The target is a YdhG-like domain-containing protein from Frigoribacterium: MSDSVVDHYIAGFPPEKHEALERVRRAIHAGCSGGVESLKYGMPAIRFADGRTLYFAAWTRHLGIYPVPRFDGALEGDVSPHRRAKDTVAFGWGRPVPDELVERIARAVACGTGATSDAPPPAFAVTR

The starting design is a 93-residue minibinder: MREELEEAREALQEALEEYFDEVSVEIDEEGYLKVTHPSRNGNQKDQFLAWLKFVDEEVNEVRVVANVVRVRIRKRDGETTVEVYLELIRIER

Here is the predicted structure of the unmutated complex.
């Protein structure tokens, strides 16, 4: 049995990061069915119908999700504390991943009516 | 110009340490920002290069905008080091 490219990606990190990465992976799939996994820019990519794609990546001090455009209403209120840079949502390693929030993000981006893009992940800039 | 370049180097170094272990930023002889990262595998290399292609970082209220002008990949004894040379476009405060 061969492992997927995302399995190999996750295995390449210290074990303490595996649970958070698997939680984000599962939450994205739970948000919209039919996601197809691949690796692009060295990062897991989950592509849905109409070519909508969500990326996630492990970095030294956080786990990032891209692209997460601006939403309206309550979802944006819940997402806003986790925004780091343009269209970037990030979670530190020291707290549990809010997988229900990630699922809501994925639903809005992959299946929903939020703004989306097929373009590569935006620049990983820290903007204030 | 040299002072501005050093300010950019320091800001970029701090920003990169959030994303990567064992990263260094130096100013080379031509005045480029040379970013060096040991890549343990292909995914780390690809994430590093992707990050740097879109550099637009703000650290300590200093925003560094730079473009990649050269990438050099060095292999020695099974170890890979990626060197990326950036041309500073501007610093904004």
């Amino acid at each position: 049995m061969s492992d997927s490219v995302v399995d190999h990606y996750i295995a390449g990190f210290p074990p303490e990061k595996h649970e958070a990465l698997e939680r984000v992976r599962r939450a994205i799939h739970a948000g919209c069915s039919g996601g197809v996994e691949s690796l692009k820019y060295g990062m897991p990519a989950i592509r849905f119908a109409d070519g909508r794609t969500l990326y996630f990546a492990a970095w030294t001090r956080h786990l990032g999700i891209y692209p997460v455009p601006r939403f309206d209403g309550a979802l944006e209120g819940d997402v806003s504390p986790h925004r780091r840079a343009k269209d970037t949502v990030a979670f530190g390693w020291g707290r549990p991943v809010p997988d229900e929030l990630v699922e809501r993000i994925a639903r809005a981006v992959a299946c929903g009516t939020g703004a989306t893009s097929d373009a590569p992940p935006p620049a990983f800039a820290v903007t204030r | 110009m040299r002072e501005e370049l050093e300010e950019a180097r320091e800001a970029l170094q701090e920003a990169l340490e959030e994303y990567f272990d064992e990263v260094s930023v130096e100013i080379d002889e031509e005045g480029y920002l040379k970013v060096t990262h040991p890549s343990r595998n292909g995914n780390q290399k690809d994430q590093f290069l992707a990050w740097l292609k879109f550099v637009d970082e703000e650290v300590n209220e200093v925003r560094v905008v730079a473009n990649v002008v050269r990438v050099r990949i060095r292999k020695r004894d099974g170890e890979t080091t990626v060197e990326v040379y950036l041309e500073l476009i501007r610093i904004e405060r």

The binder's first helix and the loop after it meet the target from Trp59 to His62, and at Arg84. Its second helix lies against the target's Tyr9, Tyr41 to Met43, and Trp59, while its third strand runs near the target's C-terminal tail. All structures here are predicted, and the outcomes are computed from their interfaces rather than measured. Each design alters the working design, the best one so far.

## Design 1: Phe20

Problem: A colleague thinks changing phenylalanine 20 to valine weakens binding. Does it?

Solution: No, predicted binding is comparable. This binder loop residue keeps its backbone hydrogen bond to target Thr60 but no longer rests against target Trp59, and binder Trp51 loses target Phe124. Those contacts seem dispensable here. The starting design stays.

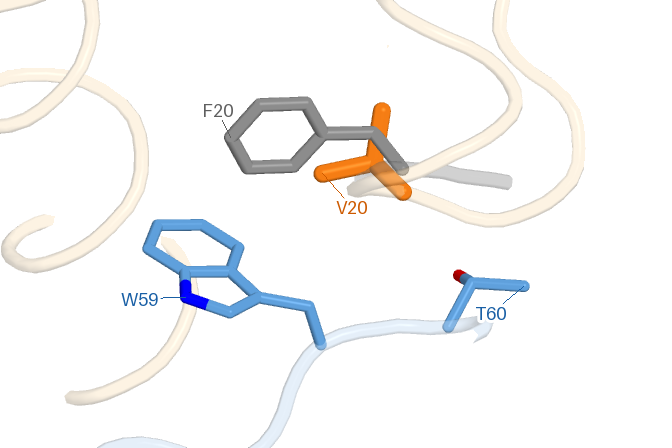
Phenylalanine 20 to valine, with the old side chain gray, the new one orange, and target Trp59 and Thr60 blue. These views use one predicted model apiece and draw its polar contacts as dashes; only those that persist from model to model count as bonds in the text.

## Design 2: Glu18

Problem: Does changing glutamate 18 to tyrosine leave less affinity?

Solution: Yes, predicted affinity is lower. Glu18, in the binder's first helix, forms a salt bridge with target Arg84 and hydrogen bonds with target His62 and the Arg61 backbone. The variant cannot be placed reliably, but losing the negative charge is a plausible cause.

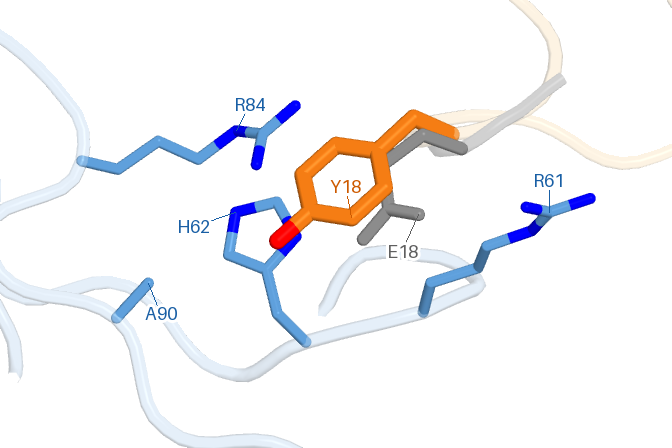
Glutamate 18 to tyrosine, beside target Arg61, His62 and Arg84.

## Design 3: Glu57

Problem: How does changing glutamate 57 to valine alter the interaction?

Solution: The predicted interaction is greatly enhanced. On the binder's third strand, glutamate only grazes target Phe124, and valine only grazes target Val126. Elsewhere, binder Glu14 gains a salt bridge to target Arg128, and binder Ala15 and Gln44 meet target Val126 and Phe13 respectively, though binder Glu18 stops packing against target His62. Valine suits strands, so it may help indirectly by steadying the fold. Val57 is carried forward.

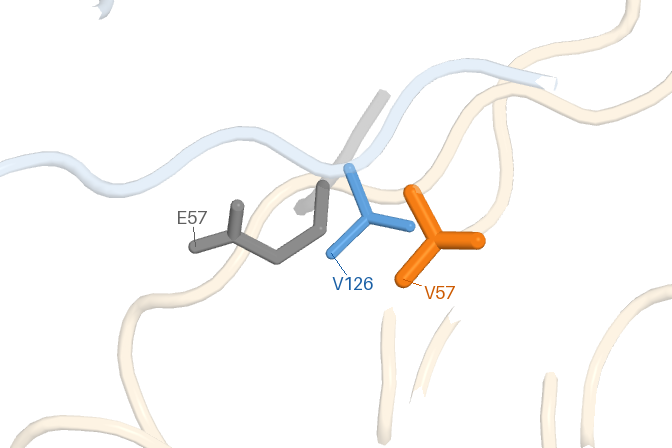
Glutamate 57 to valine near target Val126, with the old binder laid onto the new pose.

## Design 4: Ser39 and Glu61

Problem: Is my colleague right that changing serine 39 to alanine and glutamate 61 to glycine weakens binding?

Solution: No, predicted binding is stronger. Neither binder loop position touches the target consistently, before or after. Binder Glu18 regains its packing against target His62, while binder Ala15 loses target Val126 and binder Phe54 loses target Tyr41 and Pro121. These contacts do not explain the gain, and neither change can take sole credit. Both join the working design.

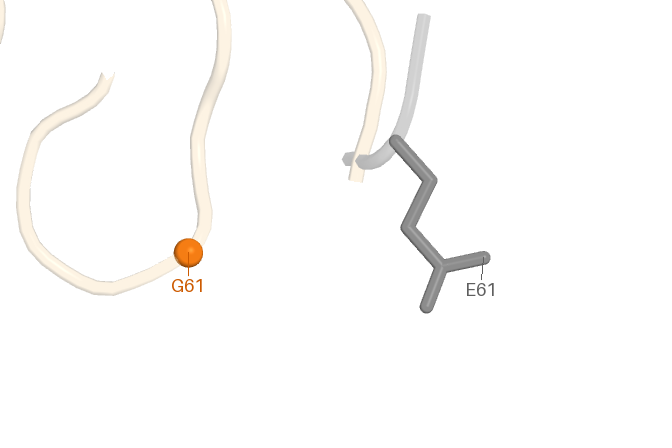
Glutamate 61 to glycine, with the old binder laid onto the new pose and no target residue close enough to draw.

## Design 5: Tyr19 and Ala50

Problem: Does the binder retain less affinity after changing tyrosine 19 to glutamine and alanine 50 to glutamine?

Solution: Yes, it is predicted to retain far less. Binder Tyr19 lies against target Trp59 and His62, and binder Ala50 against target Tyr41. The variant's placement is uncertain; a lost ring, crowding at position 50, or both could be responsible.

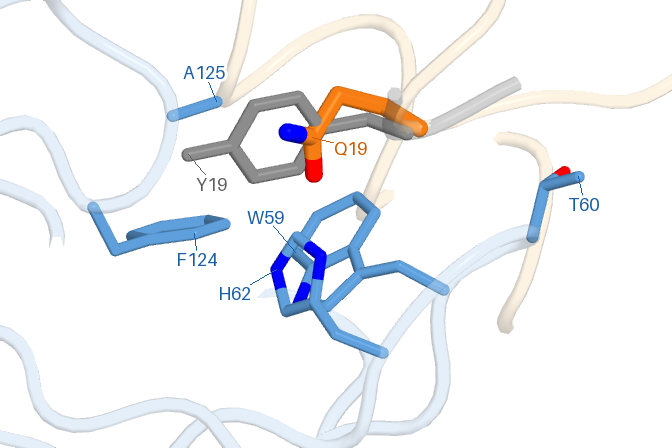
Tyrosine 19 to glutamine, with target Trp59, Thr60 and His62.

## Design 6: Asp21 and Asp56

Problem: What follows from changing aspartate 21 to leucine and aspartate 56 to isoleucine?

Solution: The modelled interaction is greatly diminished. Binder Leu21 keeps the backbone hydrogen bond to target Thr60 but loses aspartate's additional hydrogen bond and packing there. Binder position 56 trades light contact with the target's tail for a backbone hydrogen bond to its Phe124. The looser hold on Thr60 may matter, but neither change is tested alone.

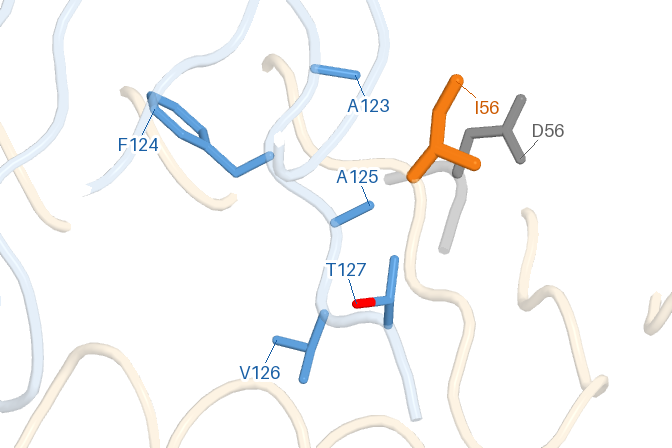
Aspartate 56 to isoleucine, beside target Ala123 through Thr127.

## Design 7: Tyr19

Problem: My colleague expects poorer binding from changing tyrosine 19 to histidine. Is that so?

Solution: Yes, predicted binding is far poorer. Histidine keeps the contacts with target Trp59, Thr60 and His62, although binder Glu17 loses its backbone hydrogen bond to target Arg61. That hardly explains so large a drop. Perhaps the smaller, more polar ring fills the site less well.

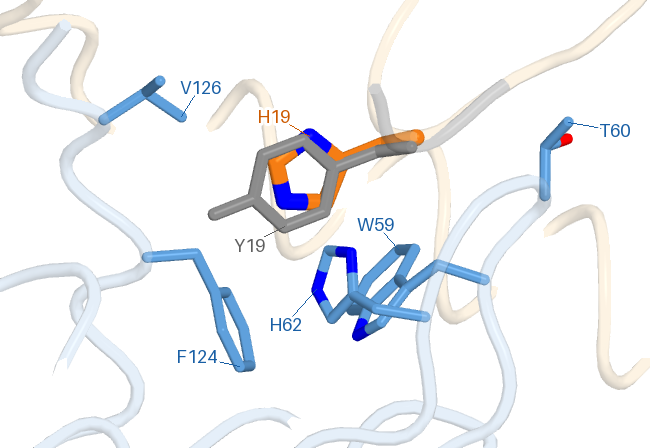
Tyrosine 19 to histidine, with target Trp59, Thr60 and His62.

## Design 8: Phe20

Problem: Does changing phenylalanine 20 to tryptophan cost affinity?

Solution: Yes, computed affinity falls sharply. Tryptophan still leans on target Trp59 and adds a backbone hydrogen bond to target Thr60. Binder Leu16, Trp51 and Val57 gain contacts with the target's tail, while binder Gln47 stops packing against target Tyr9. The bulkier ring may shift the binder unfavorably despite the added contacts.

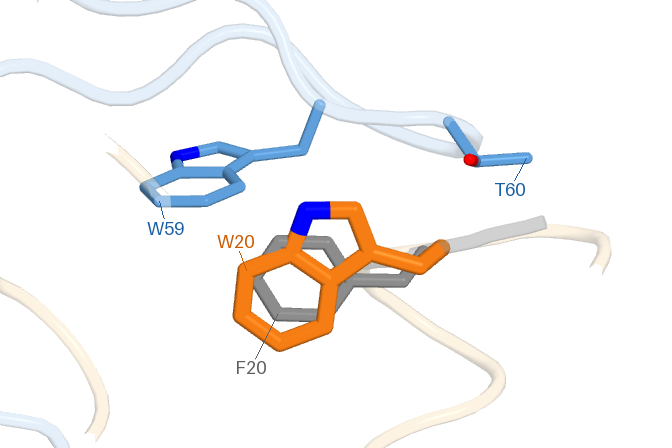
Phenylalanine 20 to tryptophan, beside target Trp59 and Thr60.

## Design 9: Asn43 and Gln47

Problem: How does binding respond to changing asparagine 43 to glutamate and glutamine 47 to aspartate?

Solution: Predicted binding is much weaker. Both original residues sit in the binder's second helix, against target Tyr9 and Gly42. Gln47 also touches target Met43 and Trp59, and hydrogen bonds to target Tyr9 and the backbones of Tyr41 and Ala58. No dependable pose emerges for the variant, but partly burying negative charges here is probably costly.

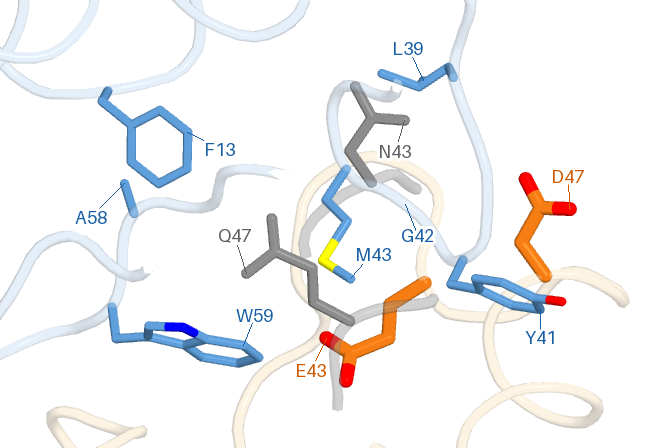
Glutamine 47 to aspartate and asparagine 43 to glutamate, laid onto the earlier pose near target Tyr41, Gly42, Met43 and Trp59.

## Design 10: Tyr19 and Gln47

Problem: Does changing tyrosine 19 to leucine and glutamine 47 to glutamate hurt binding, as my colleague suspects?

Solution: Yes, the predicted loss is large, and the new contacts are uncertain. Leucine offers target Trp59 no aromatic ring. Glutamate has glutamine's shape but lacks the amide that can donate a hydrogen bond to the target's Ala58 backbone. Either could contribute.

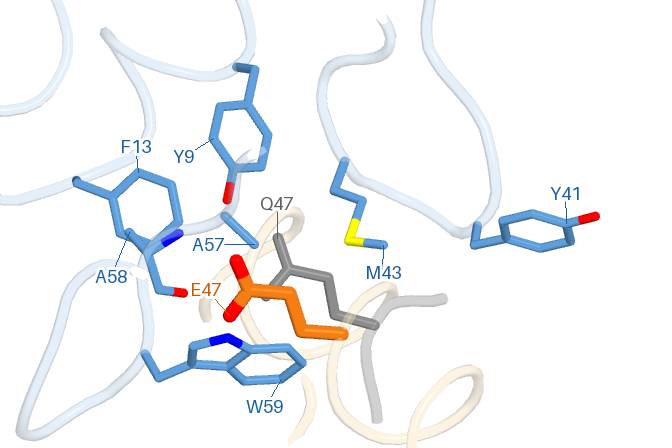
Glutamine 47 to glutamate, laid onto the earlier pose near target Tyr9, Ala58 and Trp59.

## Design 11: Tyr19 and Gln44

Problem: Is affinity lower after changing tyrosine 19 to asparagine and glutamine 44 to arginine?

Solution: Yes, it is expected to be far lower. Asparagine probably cannot cover target Trp59 and His62 as tyrosine does. Binder Gln44 only brushes target Gly12 and Phe13, but arginine adds length and charge. The variant has no trustworthy pose, and the effects cannot be separated.

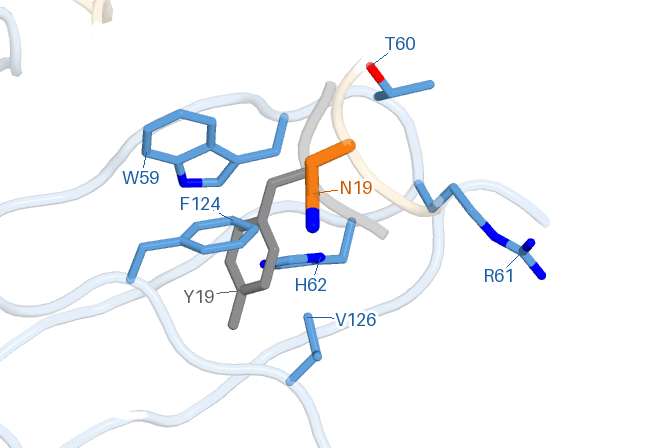
Tyrosine 19 to asparagine, beside target Trp59 through His62.

## Design 12: Asn41 and Gln47

Problem: What does changing asparagine 41 to serine and glutamine 47 to threonine do to the interaction?

Solution: It greatly weakens the modelled interaction, leaving the binder's position unclear. Binder Asn41 barely reaches target Gly12 from a loop. Threonine is probably too short to reproduce glutamine's hydrogen bonds to target Tyr9 and Ala58, though the serine may also matter.

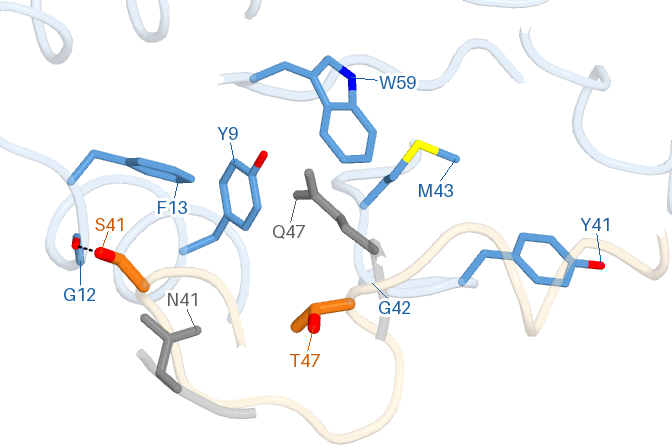
Glutamine 47 to threonine and asparagine 41 to serine, with target Tyr9, Gly12 and Trp59.

## Design 13: Tyr19 and Gln47

Problem: A colleague says changing tyrosine 19 to tryptophan and glutamine 47 to valine impairs binding. Do the predictions agree?

Solution: Yes, predicted binding is far weaker, with no convincing arrangement of the complex. Tryptophan may be too large for tyrosine's place against target Trp59 and His62, and valine's side chain cannot hydrogen bond to target Tyr9. The share of each is unknown.

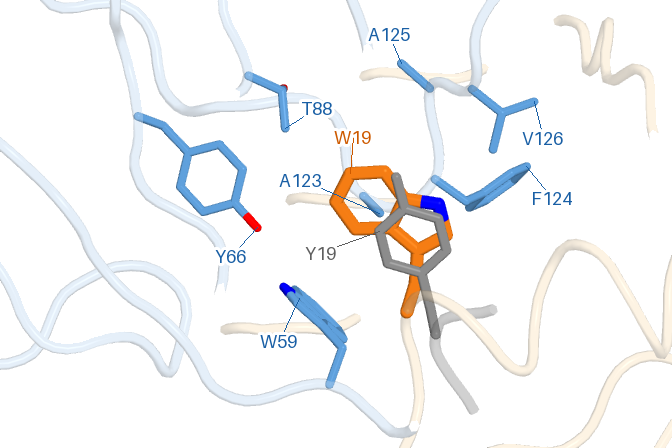
Tyrosine 19 to tryptophan, with target Trp59, Tyr66, Thr88 and Phe124.

## Design 14: Glu18

Problem: Does changing glutamate 18 to tyrosine reduce affinity in the current working design?

Solution: Yes, predicted affinity drops again. Tyrosine keeps the backbone hydrogen bond to target Arg61 and lies against target Arg61, His62 and Arg84, but the Arg84 salt bridge and His62 hydrogen bond disappear. Binder Glu17, Tyr19 and Asp21 also lose backbone hydrogen bonds to the target. Packing seems a poor substitute for glutamate's polar contacts.

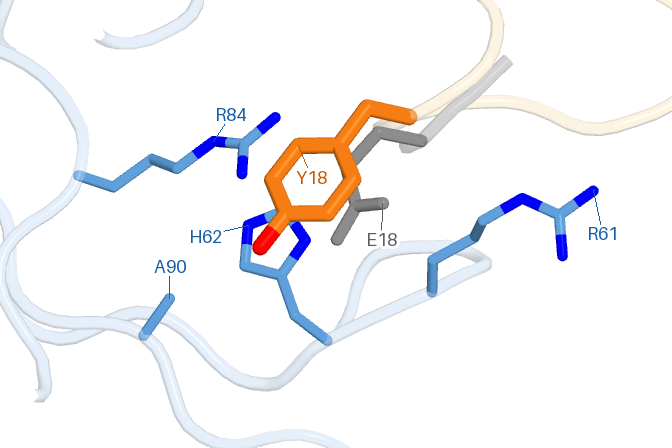
Glutamate 18 to tyrosine, with target Arg61, His62, Arg84 and Ala90.

## Design 15: Asn41

Problem: How does changing asparagine 41 to glutamine affect the interaction?

Solution: The computed interaction is greatly diminished, and the pose becomes unreliable. Asparagine's faint contact with target Gly12 does not explain this. It may instead shape the binder loop leading into the second helix, since asparagine adopts turn conformations more readily than glutamine.

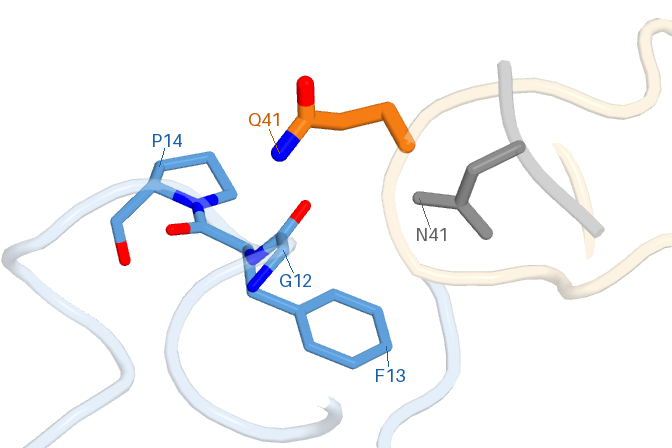
Asparagine 41 to glutamine, laid onto the earlier pose near target Gly12, Phe13 and Pro14.

## Design 16: Tyr19 and Glu58

Problem: Is binding poorer, as my colleague believes, after changing tyrosine 19 to arginine and glutamate 58 to asparagine?

Solution: Yes, it is predicted to be far poorer. Arginine keeps target Trp59 and Thr60 but exchanges His62 for Thr127. Binder position 58 only skims the target's tail either way. Binder Asn43 and Gln47 lose packing against target Tyr9, and Gln47 against target Met43, suggesting that the pair of changes unsettles the second helix's fit.

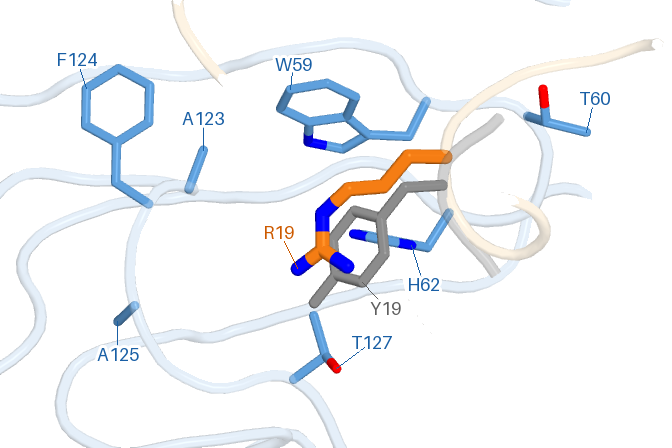
Tyrosine 19 to arginine, with target Trp59, His62 and Thr127.

## What the predictions favor

The best design carries serine 39 to alanine, glutamate 57 to valine and glutamate 61 to glycine. Its interface is confidently modelled, and its predicted binding is far better than the start's.

Its sequence is: MREELEEAREALQEALEEYFDEVSVEIDEEGYLKVTHPARNGNQKDQFLAWLKFVDVEVNGVRVVANVVRVRIRKRDGETTVEVYLELIRIER

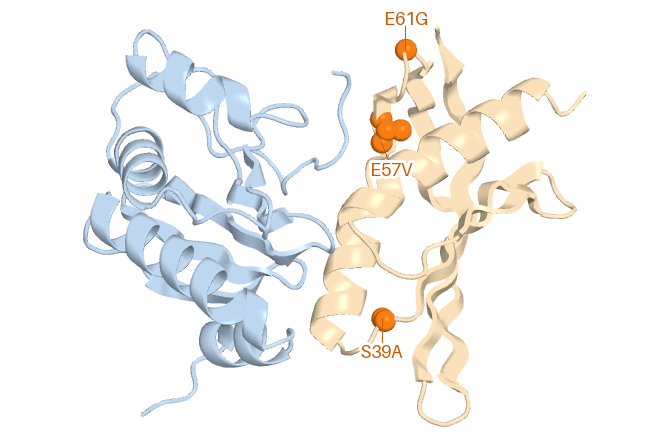
The final complex, with the target pale blue, the binder pale orange, and side chains that differ from the start as orange spheres.

The predictions favor a binder that holds the region around target Trp59 with two patches. In the first, an acidic Glu18 pairs with target Arg84, the Tyr19 ring covers target Trp59 and His62, and a small, polar Asp21 hydrogen bonds to target Thr60. In the second, the neutral amide of Gln47 reaches target Tyr9 and Ala58, flanked by the binder's Asn43, small Ala50 and aromatic Trp51. Every design replacing Tyr19 or Gln47 fares far worse, although only histidine at 19 is tested alone.

Outside those patches, the predictions favor valine at binder position 57, Ala39 together with Gly61, and keeping Asn41, though none makes much direct contact. They argue against tryptophan at 20, where valine is tolerated in the starting design, and against trading the charge at 18 for an aromatic ring.